# Side-chain edits to a minibinder for a conserved Sulfolobus protein

The target was a conserved protein from the archaeon Sulfolobus acidocaldarius; the sequence used may represent a single domain.

Target sequence: MERFRELLIDLSVSPKIQNYEQIIQEGNRKKYSCGNFYEGKCRKYLVNSEAPALWISNNEMDPHPILCYICPYFSLRQDDSRRVAFDLFEILLYYESLGEQIEKELIIMDQKTSLSNQNFYIRRRREELIHLLEETRSKLRISKLLIQILFKK

The site brought together the target's amino-terminal stretch, a helix running through F89, L93, E96 and E100, and its carboxy-terminal end around F151. A 91-residue minibinder addressed this surface with its helices 1, 2 and 4.

Starting design: GKIDFKKARRLLKYAAFVLWNMDESMLENEDLRDELLDAMDDANDAMRDGDSEEARRIIKEIMKKVEKMRKRYRKGRTLYRLLFRVYKILQ

Co-folded model of the target and the binder:
């Protein structure tokens, strides 16, 4: 039987960030175009003890762009939905689940069609899913890095 | 609905990660970390076997032992919240 002490290796090894400039640029693009970010503050996240103090000003969050890169709540329009507690494990869980869902869709798609039977629309859909999977894996990697920074001894 | 054992086991792994990274000073005794990790292994095994009642019982016992840490430490609050999420999934 596997023990958690043995399974914790993947969360304990810091991934190397490739394309960090592109990640920060995208984070900044999301931050300053997000409808929930105005007057210098994010109105989506509730400040709590888990948020890094450097991101908090006047009891509201001014997130580092790396948080905005992984944020699943990005919206071009100010939304009416409830604010959410800041929780990196919820973000991590979201991208793990999404990645698995995309992988399952790709497997099912490949089982139902051979390459000789794939039409243009099926190939385009497949390429879109592959791109989404790559983005999801990038955000998952960054979420793990942030968790290590905040929680590793 | 069916119990999402995969999600529950994933959350329990995150709880184990938080516990693994707590300082000894946050734990009431030197054996507590190992005791809780062993219990988490037992709960994980029960979930792999589809035994939600046994897993839920073990998680509840772990949560009782984490309660004081929840009130005193940020990592304790995080640990308890993850365990609570596991407990709720197993219902």
């Amino acid at each position: 039987m596997e023990r958690f002490r043995e399974l914790l290796i993947d969360l304990s090894v810091s991934p190397k960030i490739q394309n960090y400039e592109q990640i920060i640029q995208e984070g900044n693009r999301k931050k300053y175009s997000c409808g929930n970010f105005y007057e210098g503050k994010c109105r989506k996240y509730l400040v709590n003890s888990e948020a890094p103090a450097l991101w908090i000003s006047n009891n509201e969050m001014d997130p580092h762009p790396i948080l905005c890169y992984i944020c699943p709540y990005f919206s071009l329009r100010q939304d009416d939905s409830r604010r959410v507690a800041f929780d990196l494990f919820e973000i991590l869980l979201y991208y793990e689940s999404l990645g698995e869902q995309i992988e399952k869709e790709l497997i099912i798609m490949d089982q139902k069609t051979s390459l000789s039977n794939q039409n243009f629309y099926i190939r385009r859909r497949r390429e879109e899913l592959i791109h989404l999977l790559e983005e999801t894996r990038s955000k998952l990697r960054i979420s793990k890095l942030l968790i290590q920074i905040l929680f590793k001894k | 609905g069916k119990i999402d054992f995969k999600k529950a086991r994933r959350l329990l792994k995150y709880a184990a990660f938080v516990l693994w990274n707590m300082d000894e000073s946050m734990l009431e005794n030197e054996d507590l970390r190992d005791e809780l990790l062993d219990a988490m292994d037992d709960a994980n095994d029960a979930m792999r076997d589809g035994d939600s009642e046994e897993a839920r019982r073990i998680i509840k016992e772990i949560m009782k032992k984490v309660e004081k840490m929840r009130k005193r430490y940020r990592k304790g609050r995080t640990l308890y919240r993850l365990l609570f999420r596991v407990y709720k999934i197993l219902q």

All structures and effects on binding described here came from computation, not laboratory measurement. Each candidate carried one binder edit, made on the running best and compared with it.

## Helix 1 and its flanking helices

The call for N21->D was that predicted binding fell sharply. In helix 1, the asparagine had rested against the target's F151 and K152 and hydrogen-bonded to the backbone of its K153. Aspartate kept only the F151 contact, and the binder adopted a different pose. Unlike an amide, a carboxylate cannot donate a hydrogen bond, which may explain the loss.

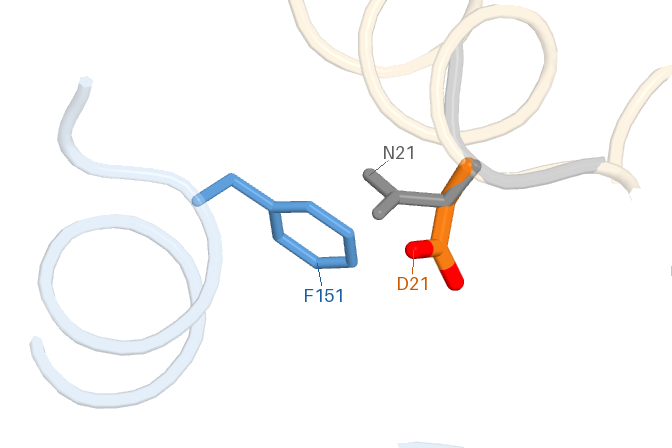
N21->D beside target F151, with the old binder laid onto the new pose; in the close-ups, old side chains are gray, new ones orange and target residues blue. In every panel, a dashed line is a polar contact in that particular model; the description keeps to bonds found in a majority of the models.

The K13->G variant, set against the running best, was predicted to be a weaker binder. This helix 1 lysine had touched the target's F4 and formed a salt bridge with its D10. Glycine held no steady contact, and the binder's K7, W20 and D34 also lost interactions. Removing the long side chain probably cost packing, and glycine tends to destabilize helices.

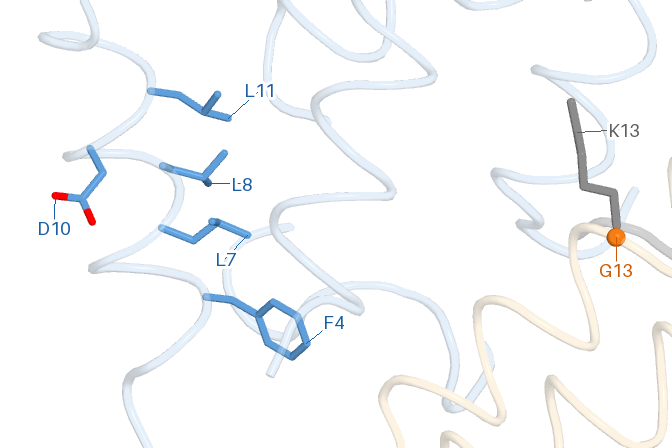
K13->G with target F4, L7, L8, D10 and L11.

Under R85->P, the modelled affinity moved downward. The arginine, in helix 4, had paired with the target's E90, whereas proline made no lasting contact. The binder's F17 reached target L8, but its N21 lost the backbone hydrogen bond. Both the missing charge and proline's distortion of helices could have contributed.

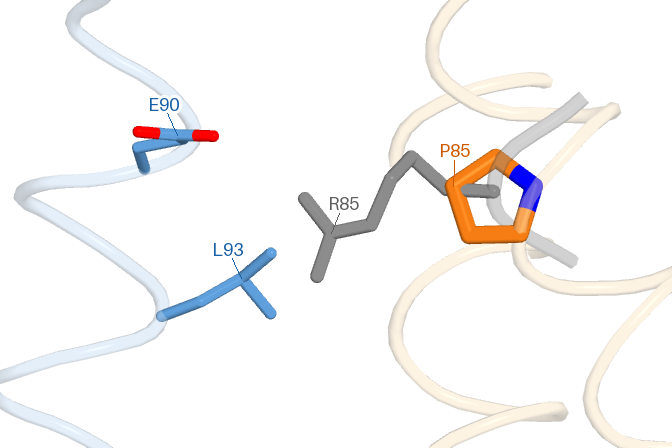
R85->P with target E90 and L93.

The N21->A edit severely compromised predicted affinity. The complex could not be placed reliably, so no new contacts could be read. Alanine lacks both the reach and the amide with which asparagine had engaged the target's last residues. Taken with the aspartate result, this suggested a need for the amide itself.

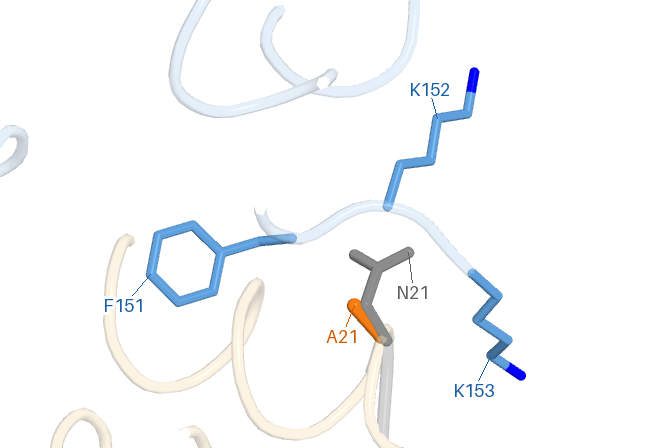
N21->A laid onto the earlier pose, with target F151, K152 and K153.

For L37->Y, the call was that computed binding went down. The helix 2 leucine had lain against the target's R5, while tyrosine found no steady partner. The binder's F17 gained a contact with target Q148, but its K13 and R77 lost polar interactions. The larger ring may have fitted this edge poorly.

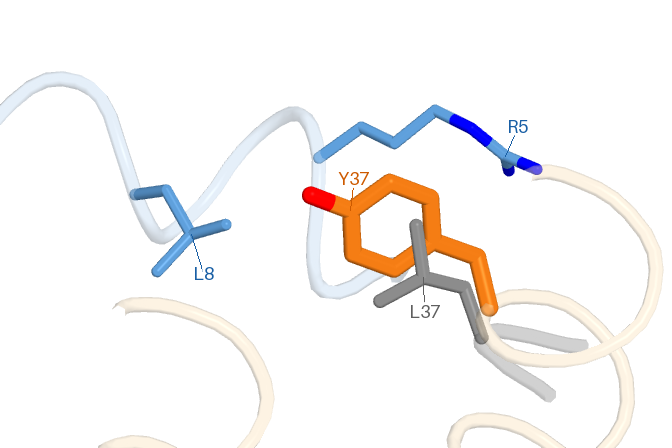
L37->Y with target R5 and L8.

Against the running best, the Y14->V variant was a far weaker binder in the prediction. From helix 1, tyrosine had nestled among the target's L11, F89 and L92 and hydrogen-bonded to its E96. No dependable pose emerged with valine, which presumably was too short to fill that space and had no hydroxyl for the glutamate.

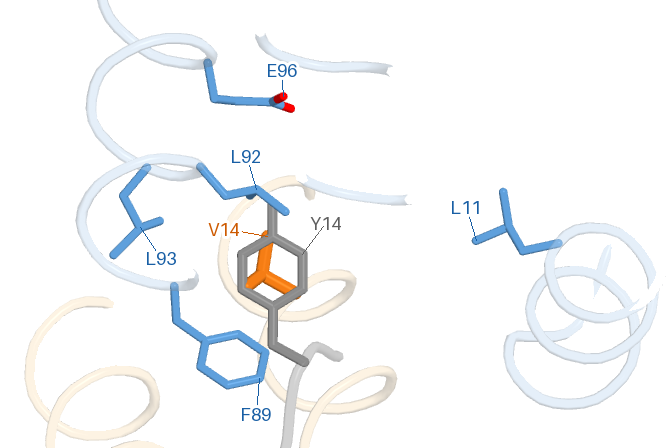
Y14->V with target L11, F89, L92, L93 and E96.

## Helix 2 and the target's amino terminus

Under D41->S, predicted affinity moved upward. The helix 2 aspartate had formed salt bridges with the target's R3 and R5 and a hydrogen bond to the backbone of its F4. Serine instead hydrogen-bonded to R3 and lay against both R3 and F4. On the binder, L37 gained a contact with target F4, D42 with R3 and F17 with Q148, while L12, W20 and D34 lost interactions. A small, neutral side chain may have let the target's terminus settle more favorably. This candidate became the running best, and S41 was carried forward.

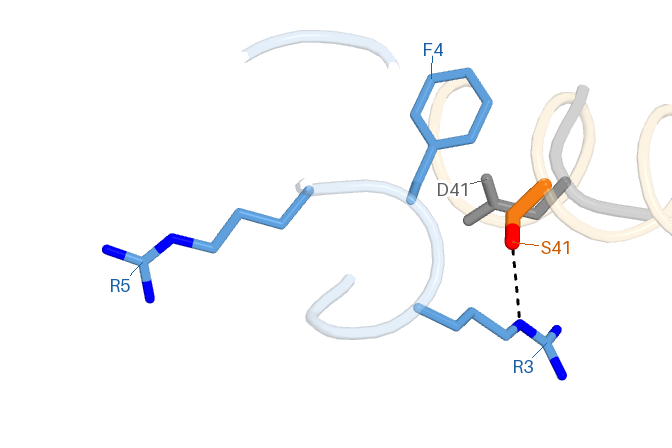
D41->S with target R3, F4 and R5.

## The acidic patch at target E96 and E100

The K6->A edit compromised the expected affinity. Early in helix 1, the lysine had formed a salt bridge with the target's E100, although it also sat near the like-charged target K104. Alanine made no steady contact, suggesting that the attraction had outweighed the repulsion.

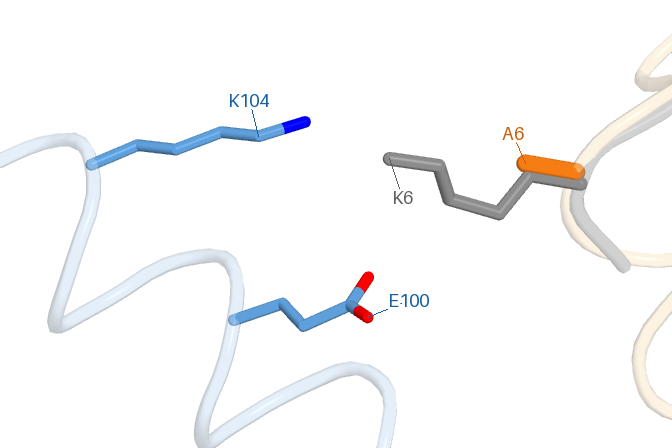
K6->A with target E100 and K104.

The call for R10->Y was a steep drop in modelled binding. The helix 1 arginine had leaned on the target's L93 and E96, formed salt bridges with E96 and E100, and hydrogen-bonded to S97. Tyrosine touched target L92 and E96 and hydrogen-bonded to the latter, while the binder's Y14 lost its own bond to that glutamate. A neutral ring apparently could not replace a positive charge between acidic residues.

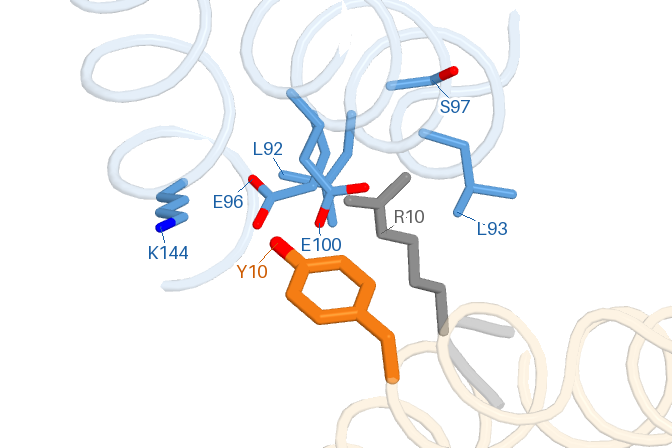
R10->Y with target L92, L93, E96, S97, E100 and K144.

The R10->L variant was predicted to bind far more weakly than the running best. It yielded no trustworthy pose. Leucine could mimic the nonpolar stem of arginine but offered nothing to the target's E96, S97 or E100, again pointing to a need for the charged tip.

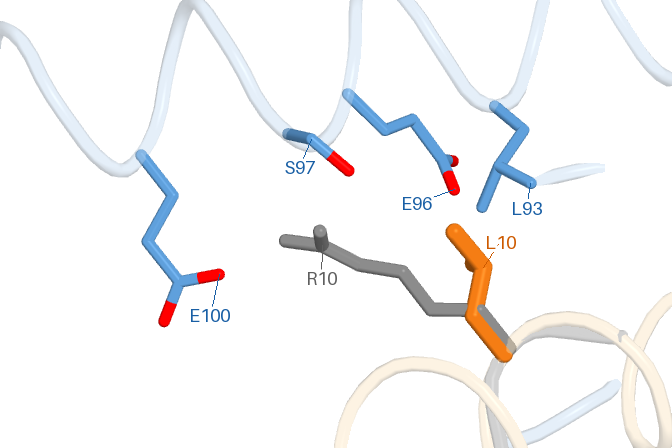
R10->L laid onto the earlier pose, with target L93, E96, S97 and E100.

## The target's first helix and its surroundings

Under S41->M, computed affinity moved sharply downward. Serine had hydrogen-bonded to the target's R3 and sat close to its F4; with methionine, the binder's placement became uncertain. The order of serine, aspartate and methionine was consistent with a position that favored a small polar side chain.

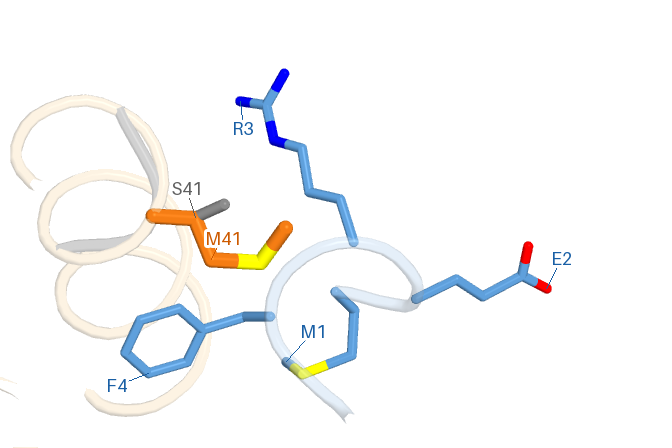
S41->M laid onto the earlier pose, with target M1, E2, R3 and F4.

The K13->R edit boosted predicted affinity. In the running best, the lysine had touched the target's L7 and formed salt bridges with its D10 and E96. Arginine retained only the L7 contact, so the contacts did not explain the gain. Alongside the glycine result, it suggested that a long side chain mattered more than those particular salt bridges. This candidate became the running best, carrying both R13 and S41 forward.

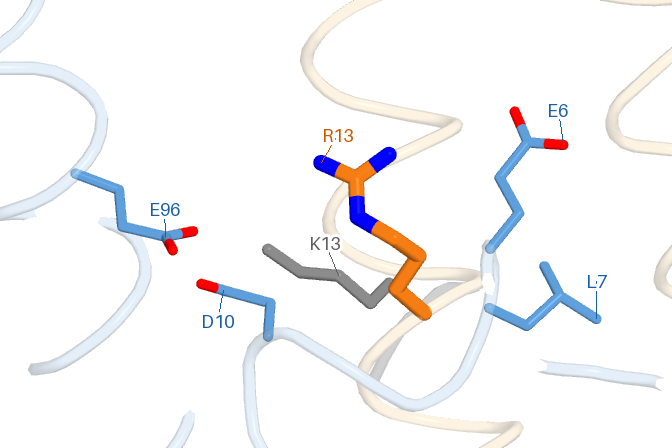
K13->R with target E6, L7, D10 and E96.

For A16->K, the call was that predicted binding fell heavily. The helix 1 alanine had sat against the target's L7, whereas lysine held no steady contact. The binder's W20 gained a backbone hydrogen bond to target K153, but its K6, R10 and R13 lost interactions. A long, charged side chain probably could not fit beside that leucine without disturbing the helix's placement.

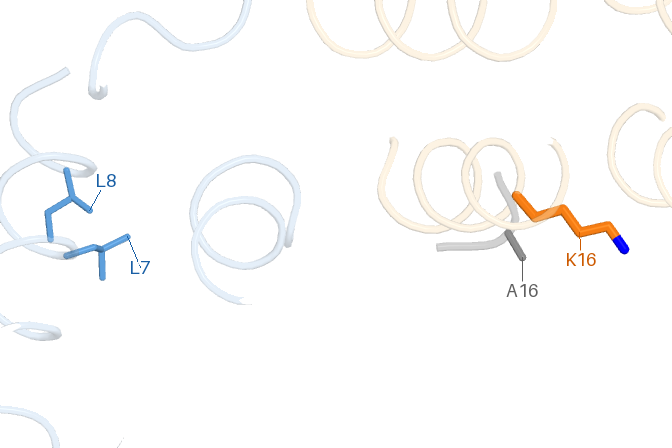
A16->K with target L7 and L8.

The D34->I variant, set against the running best, was modelled as a roughly equivalent binder. The helix 2 aspartate had only grazed the target's F4, and isoleucine made a fuller contact with it. This added packing brought no evident benefit, perhaps because the position was peripheral, and the edit was not kept.

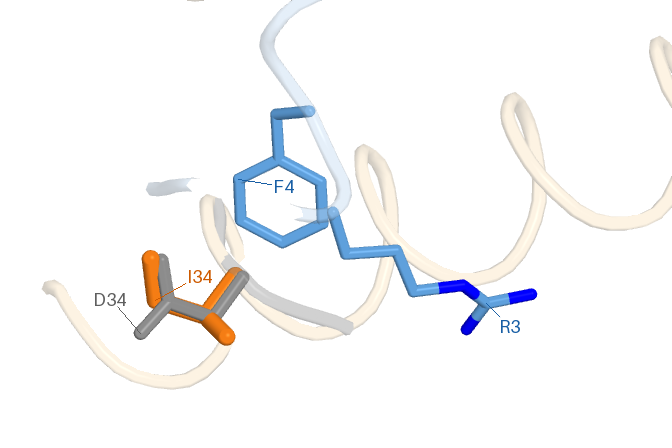
D34->I with target R3 and F4.

Under F17->L, the expected affinity dropped steeply. The helix 1 phenylalanine had contacted the target's L11, I147 and Q148, bridging its first and last helices. With leucine, no reliable arrangement was found. Hydrophobicity alone seemed insufficient without the size and shape of the ring.

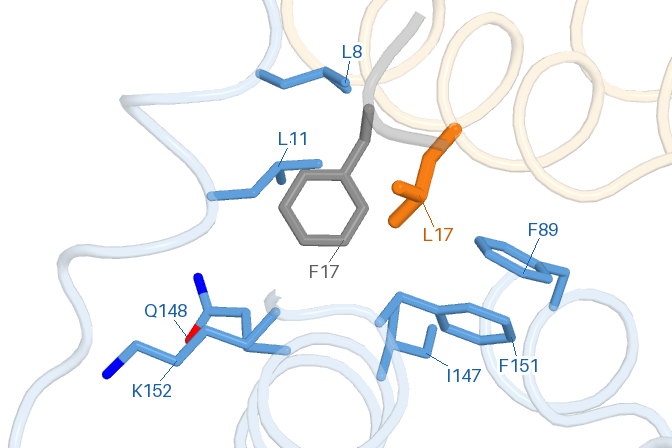
F17->L with target L8, L11, F89, I147, Q148, F151 and K152.

The A16->W edit greatly compromised computed affinity. Alanine's contact with the target's L7 gave way to a complex with no well-defined pose. Since both a charged and an aromatic replacement fared badly, lack of room was the likeliest cause.

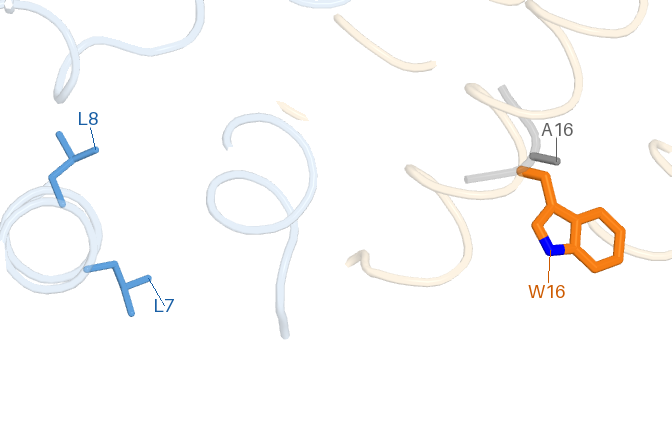
A16->W laid onto the earlier pose, with target L7 and L8.

## What the target favored

The best design overall combined D41->S and K13->R. It was predicted to bind far better than the starting design, and its interface was modelled with confidence.

Final design: GKIDFKKARRLLRYAAFVLWNMDESMLENEDLRDELLDAMSDANDAMRDGDSEEARRIIKEIMKKVEKMRKRYRKGRTLYRLLFRVYKILQ

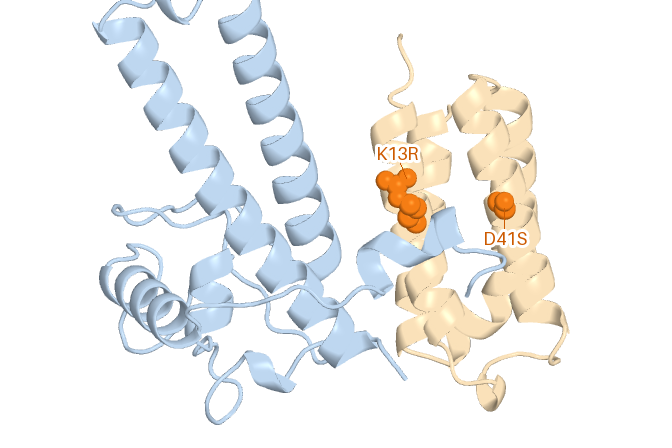
The final complex, with the target pale blue, the binder pale orange and the side chains that differ from the start as orange spheres.

The predictions favored an interface carried mainly by binder helix 1. They called for aromatic side chains at Y14 and F17, against the hydrophobic surface around the target's L11, F89 and I147, and an amide at N21 for the target's carboxy-terminal backbone. Positive charges at binder K6, R10 and R85 suited the target's E100, E96 and E90. Beside target L7, binder position 13 did best with arginine and position 16 with alanine. In helix 2, serine was preferred at 41 and leucine over tyrosine at 37, while 34 accepted either aspartate or isoleucine.

The predictions argued against bulk at binder positions 16 and 41, smaller side chains at 14 and 17, loss of the amide at 21, neutral residues facing the target's glutamates, and glycine or proline at the helical positions tried.